# Shaping a minibinder against RadC

The target is the DNA repair protein RadC from Thermanaerosceptrum fracticalcis, or possibly one domain of it: MSQLSQLPKIVKYKIQLVRESEFPYTLSEVQYKNLSPRDAYELIEKTLRLSLEPKENFGILTLDIKVRAIGLHIISIGSIGSSVVSPRDVFAAAILNNAAAIILFHNHPSGDPTPSSEDIKVTRSLCDAGKIMGIQVLDHIIIGENRYESLKQSGYF

The starting minibinder has 65 residues: NPNAYNPDIVDEDGVVPNSYLGIFRRRMRFLQSPEGRAKQAREHAEFFRKFRESGLKDPDDFFMQ

Co-folded model of the target and the binder:
């Protein structure tokens, strides 16, 4: 071994958001200004086709300060239990987009969008984390077969 | 249902109250009020106290427990 030890190093990092894909966006001006749970469901499903996925995919729709859609992020694939969905991963994606708010989403491969108790618990936990991070969780859209459930509209949180 | 989206109801700015813009603006207005600022400060202080008392090292574990 050389008598010269390794000198300590400091690494200069760069943080970048990479656009993976782009998709047509054809909401009307009224829908864009007044984005509804139905509009969010249609945007997510037309873009990602989660109703066709054999596993649960959990993601976020990021929104700017005027609550206009910025982008879609798939955060995890597999069951959305508390050990699988990480607030760190959710809010890292949101921060990189300069999001003011987010809408959570995931699919139920069964086709039934009825929320489980775990779905509700994860939603509330992410809302609590969002209050600390300063990024509001506006809804959680659960996607089934030609149907959806809005947890906010249905009063779960 | 008070959470129902109704496109026939709009405010003077053309915003549907239960659209995501309507929900977001109401929250932001509340947080800018003295009551909202006080509540947020209490919630932040309570988070710090509970997290420290939990012994957990990772906020993710705290929120997801």
């Amino acid at each position: 071994m050389s008598q010269l030890s390794q000198l300590p190093k400091i690494v200069k990092y760069k943080i970048q958001l990479v656009r993976e894909s782009e998709f047509p966006y054809t909401l009307s001006e009224v829908q864009y200004k007044n984005l509804s749970p139905r509009d969010a469901y249609e945007l997510i499903e037309k873009t990602l086709r989660l109703s066709l996925e054999p596993k649960e995919n959990f993601g976020i729709l990021t929104l700017d300060i005027k609550v206009r859609a910025i982008g879609l992020h798939i955060i995890s694939i597999g069951s959305i239990g508390s050990s699988v969905v990480s607030p760190r991963d959710v809010f890292a994606a949101a921060i990189l987009n300069n999001a003011a708010a987010i809408i959570l989403f995931h699919n139920h491969p069964s086709g039934d969008p009825t929320p489980s108790s775990e779905d509700i618990k994860v939603t509330r936990s992410l809302c609590d984390a969002g209050k600390i991070m300063g990024i509001q969780v506006l809804d959680h859209i659960i996607i089934g077969e030609n149907r959806y459930e809005s947890l906010k509209q249905s009063g779960y949180f | 249902n008070p959470n129902a989206y109704n496109p026939d109801i709009v405010d003077e700015d053309g915003v549907v109250p239960n659209s995501y813009l309507g929900i977001f603006r109401r929250r932001m207005r509340f947080l800018q009020s003295p009551e909202g600022r006080a509540k947020q400060a209490r919630e932040h202080a309570e988070f710090f106290r509970k997290f420290r008392e939990s012994g957990l090292k990772d906020p993710d574990d705290f929120f997801m427990q």

The binder's opening loop runs along target K33 to P37 and reaches Q153. Helix 1 lies against target V67, I103 and L138, helix 2 meets target I132, and helix 3 sits by target P87, R88 and S125.

The structures here are models, so every effect on binding is a prediction and not a measurement. Each variant mutates the parent sequence, meaning the best binder so far, and is compared with it.

## The opening loop and its partners along the helices

What happens with Y5Q, Y20F and L21R together? Binder Y5 hydrogen-bonds to the backbone of target N34, Y20 packs among target L35, P37, I103 and L138 while bonding to D139, and L21 touches target V67.

Prediction: The variant is expected to be a much weaker binder. F20 keeps the packing but loses its hydrogen bonds, Q5 only grazes the target, and R21 still meets V67. Losing both tyrosines' bonds may be the cost.

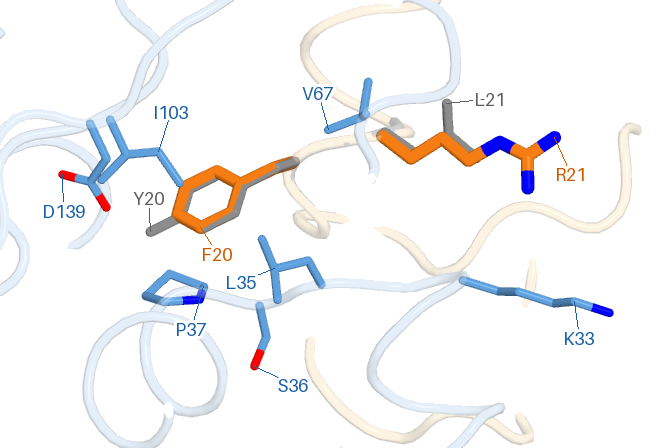
Y20F and L21R near target L35, P37, V67 and D139, with old side chains gray, new ones orange and target residues blue. The close-ups each come from a single predicted structure, whose polar contacts are dashed; a bond that most other predictions lack is treated as absent in the text.

What about Y5A, Y20S and D60Y? Besides the two tyrosines, this changes binder D60, which bonds to target S86 and forms a salt bridge with R88.

Prediction: A much weaker binder is expected, and no reliable pose emerges. Removing two rings and a charge probably strips away too much at once.

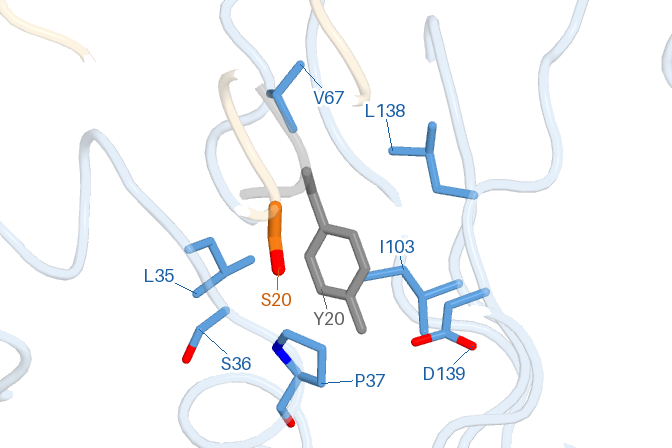
Y20S, laid onto the parent's pose, near target L35, I103, L138 and D139.

Does V16S matter? Binder V16 rests against target N34 and bonds to it through its backbone.

Prediction: This variant is expected to bind about as well as its parent. Serine keeps the backbone bond and trades packing for another hydrogen bond to N34, apparently an even exchange.

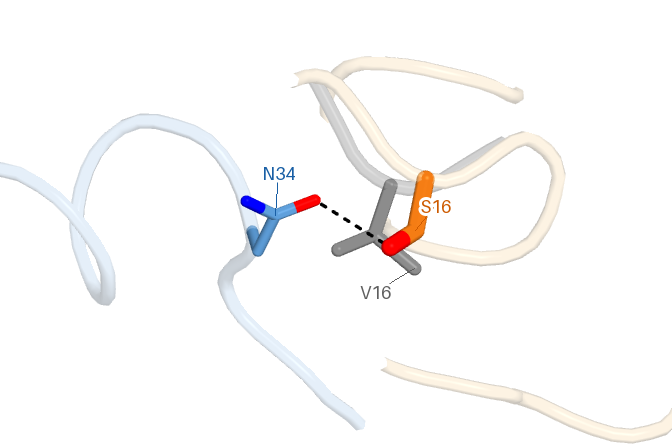
V16S beside target N34.

How do N3Y and D58Q fare? Binder N3 lies against target Q153, and D58 forms a salt bridge with target R88.

Prediction: The pair is expected to give a much weaker binder. Y3 reaches target G155 as well as Q153, but Q58 has no lasting contact, and binder D60 loses its bond to target S86. The missing negative charge is a plausible cause.

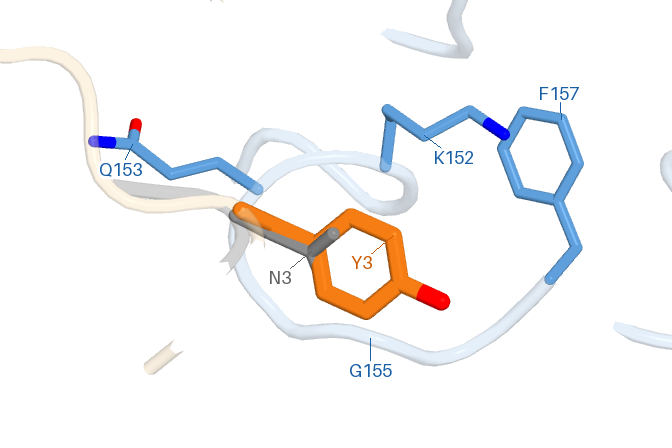
N3Y near target K152, Q153 and G155.

What follows from V16A, S19Q and H44Y? Binder V16 and S19 both contact target N34, while H44 touches target I132.

Prediction: Little change in binding is expected. Q19 and Y44 keep those contacts, while A16 loses hold and several of the loop's hydrogen bonds disappear. Those bonds may be individually dispensable.

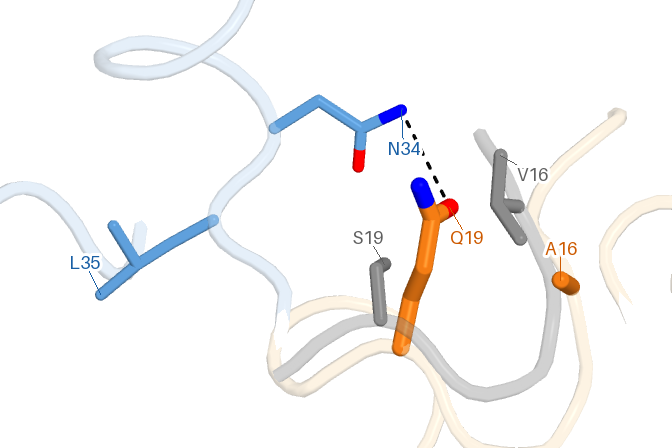
S19Q and V16A near target N34 and L35.

And Y5D, V15S and D58S? Binder Y5 packs on target S36 and P37, V15 skims target K33 and N34, and D58 pairs with target R88.

Prediction: The result is expected to be a weaker binder. Neither D5 nor S15 holds a contact, S58 hardly reaches R88, and the binder's tip releases target Q153. Either the lost ring or the lost salt bridge could be responsible.

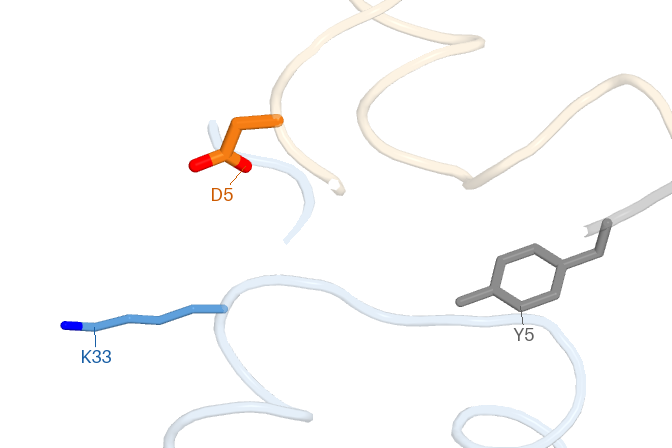
Y5D near target K33, with the old binder laid onto the new pose.

## The patch around target V67 and A100

What do F24Q and D60W do? Binder F24 packs against target I65, V67, A100, A101, Q136 and L138, and D60 bonds to target S86 and R88.

Prediction: This variant is expected to be a weaker binder. Q24 retains only V67. W60 reaches target F91 and M133 but gives up the hydrogen bonds and salt bridge, and the added packing seemingly cannot repay the losses.

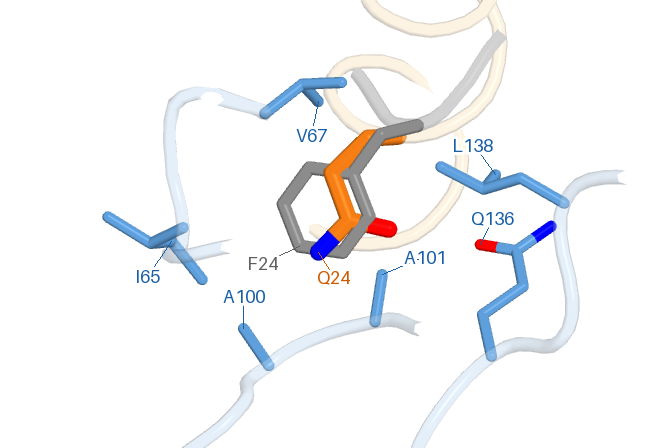
F24Q near target I65, V67, A100, A101 and L138.

Where do N3D, F24W and F47V lead? Binder N3 touches target Q153, F24 covers the largely nonpolar patch, and F47 leans on target I132.

Prediction: We expect a much weaker binder, with no dependable pose. Tryptophan may be too bulky for the patch, but its effect cannot be separated from the other two mutations.

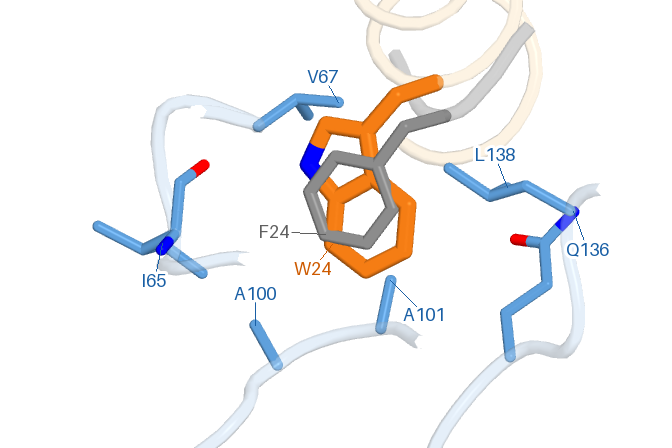
F24W near target I65, V67, A100, A101 and L138.

## The face around target S125, K131 and Q136

What does E43L change? Binder E43, in helix 2, only brushes target K131.

Prediction: The variant is expected to be a stronger binder, and it becomes the parent sequence. L43 packs against K131, and binder Q40 gains a hydrogen bond to that residue's backbone. Lysine has a long hydrocarbon stem, which leucine probably suits better than a glutamate that forms no salt bridge.

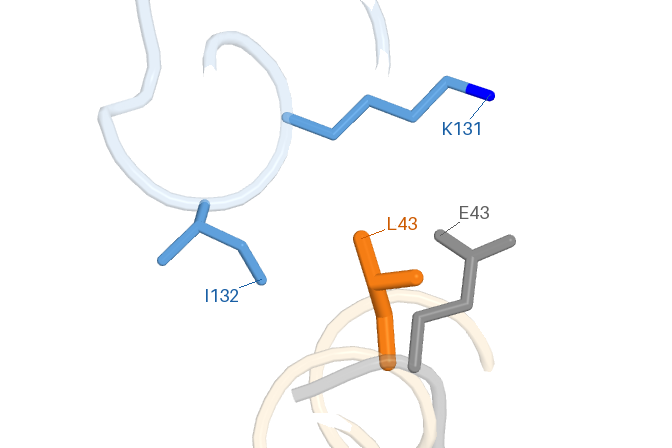
E43L beside target K131 and I132.

How about F63I? Binder F63 packs against target D128, A129 and I132, and its backbone bonds to S125.

Prediction: Binding is expected to stay about the same, so the mutation is not kept. I63 preserves the backbone bond and shifts its packing to target P87, S125 and A129. Either hydrophobic shape seems to serve.

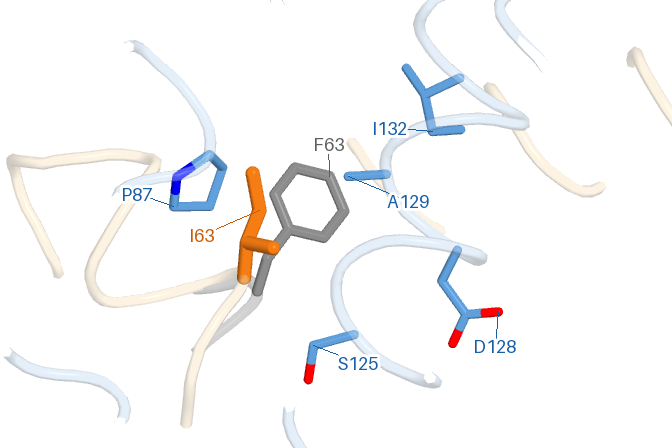
F63I near target P87, S125, A129 and I132.

What comes of R27Q? Binder R27, in helix 1, lies against target Q136.

Prediction: This single mutation is expected to make a much weaker binder. Q27 scarcely touches the target, binder F24 loses target A100, and binder K39 comes near the like charge of target K131. Arginine's reach may help seat the helices, though its modest contact does not fully explain so large an effect.

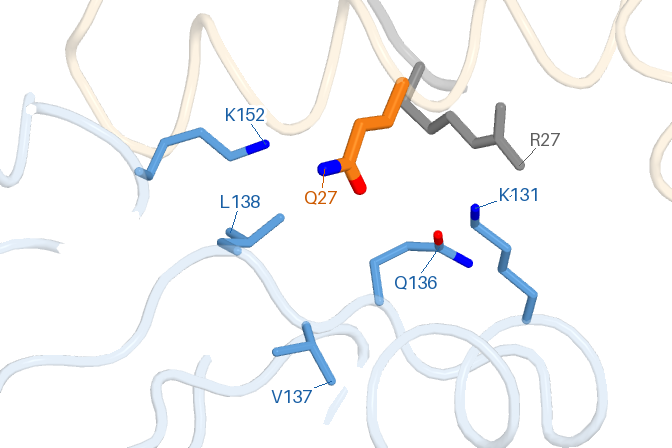
R27Q near target K131, Q136, L138 and K152.

What if I23M, L43E and Q65N are combined? Binder I23 grazes target Q136, L138 and K152, L43 packs on target K131, and the backbone of Q65 bonds to target K121.

Prediction: A much weaker binder is expected. M23 packs on K152, but E43 and N65 make only glancing contact, and binder Q40 loses its bond to K131. Undoing the leucine probably contributes.

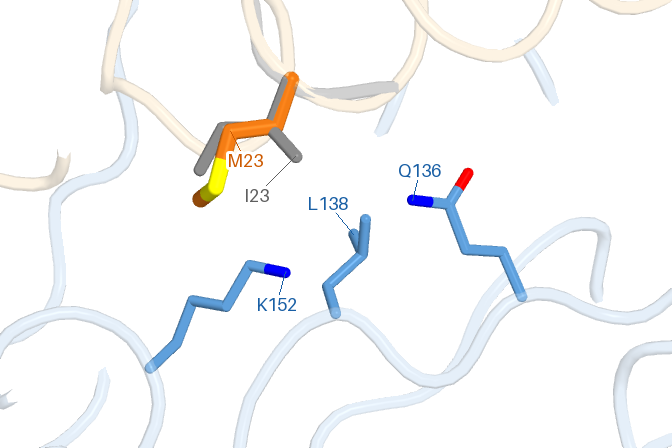
I23M near target Q136, L138 and K152.

## Helix 3 and the helix 1 patch

What is the effect of L21F and M64R? Binder L21 touches target V67, and M64 packs against target V85, P87 and V122.

Prediction: The variant is expected to be a comparable binder, and the parent sequence stays. F21 adds contact with target K33, while R64 moves to target S83 and bonds to the backbone of V85. Both mutations may be tolerated, or their effects may cancel.

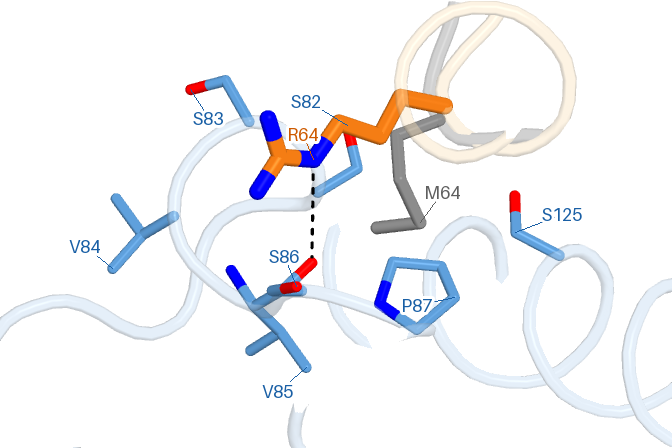
M64R near target S83, V85 and P87.

What about S33T, P59I and F63I? Binder S33 has no steady target contact, P59 skims target R88, and F63 packs on target D128, A129 and I132.

Prediction: Together they are expected to give a stronger binder, and all three carry forward. I63 shifts toward P87 as before, while T33 and I59 add no contacts. Binder R27 now packs on target K131, and binder F48 on target I132. Since F63I alone changes little, the gain may need the other mutations, perhaps to adjust how the helices sit.

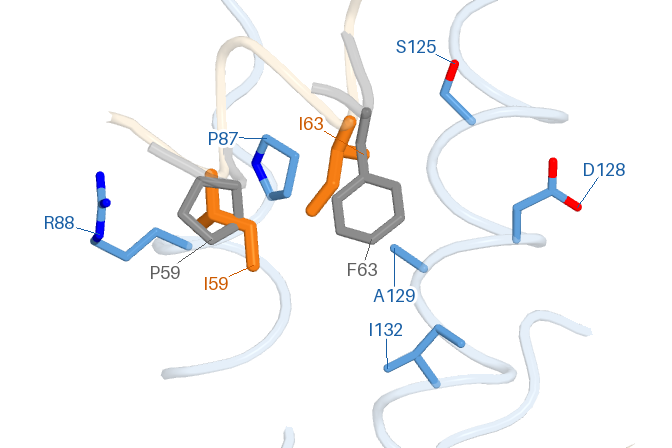
F63I and P59I near target P87, R88, S125 and A129.

What does F24Q do on its own? Binder F24 still spans the patch from target I65 and V67 to L138.

Prediction: It is expected to yield a weaker binder. Q24 again keeps only V67, and the opening loop loses backbone bonds to target N34. This isolates position 24 and suggests that a polar amide cannot replace the ring's broad nonpolar contact.

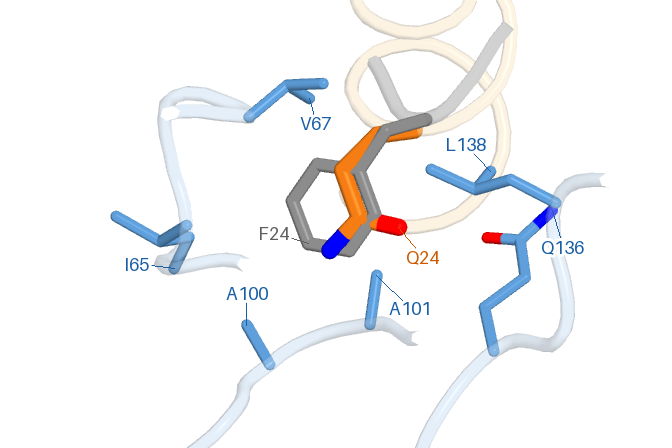
F24Q near target V67, A100, A101, Q136 and L138.

How do Y20F, F24H and L43E fare? Binder Y20 bonds to target D139, F24 covers its patch, and L43 packs on target K131 and I132.

Prediction: This variant is expected to be a weaker binder. F20 keeps its packing but cannot bond to D139. H24 bonds to target Q136 yet packs only on V67, and E43 makes little contact. Any of these losses could contribute.

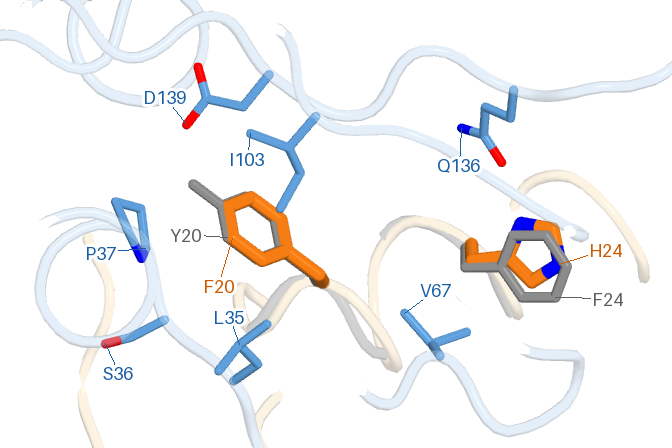
Y20F and F24H near target L35, V67, Q136 and D139.

What happens with L21Y and K57T? Binder L21 touches target V67, while K57 makes no lasting target contact.

Prediction: A stronger binder is expected, and both mutations are kept. Y21 still packs on V67, and T57 stays clear of the target. The contacts do not explain the gain or show which mutation supplies it.

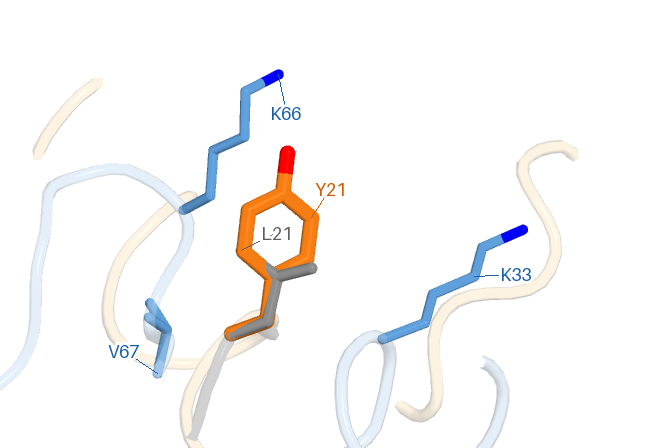
L21Y near target K33, K66 and V67.

## What RadC asks of a binder

The best design carries L21Y, S33T, E43L, K57T, P59I and F63I. It has a confidently modelled interface and is expected to be a much stronger binder than the starting design.

Its sequence is: NPNAYNPDIVDEDGVVPNSYYGIFRRRMRFLQTPEGRAKQARLHAEFFRKFRESGLTDIDDFIMQ

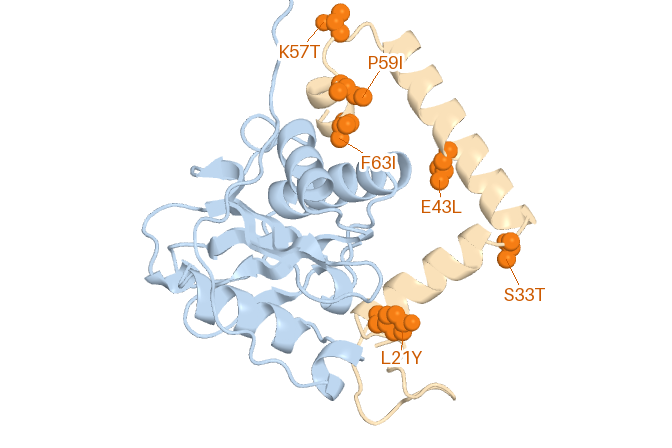
The final complex, with the target pale blue, the binder pale orange and side chains that differ from the start as orange spheres.

The predictions favor a helix 1 with phenylalanine at binder position 24, covering the patch around target V67 and A100, and the long arginine at 27, beside target Q136. Glutamine at either position is expected to weaken binding. They also favor keeping Y20, whose ring packs near target I103 while its hydroxyl bonds to D139, and Y5 against target P37, although neither is mutated alone.

In helix 2, leucine is favored over glutamate at 43, near target K131, even though it is not a steady contact in the final model. Binder H44, F47 and F48 gather around target I132. Further along, the predictions favor acidic residues at 58 and 60 facing target R88, with a hydrophobic side chain at 63 near target A129.

Binder positions 16, 19, 21 and 64 appear to allow more variety. The changes the predictions discourage are making the nonpolar contacts polar, removing the tyrosines at 5 and 20, and giving up the salt bridges to target R88.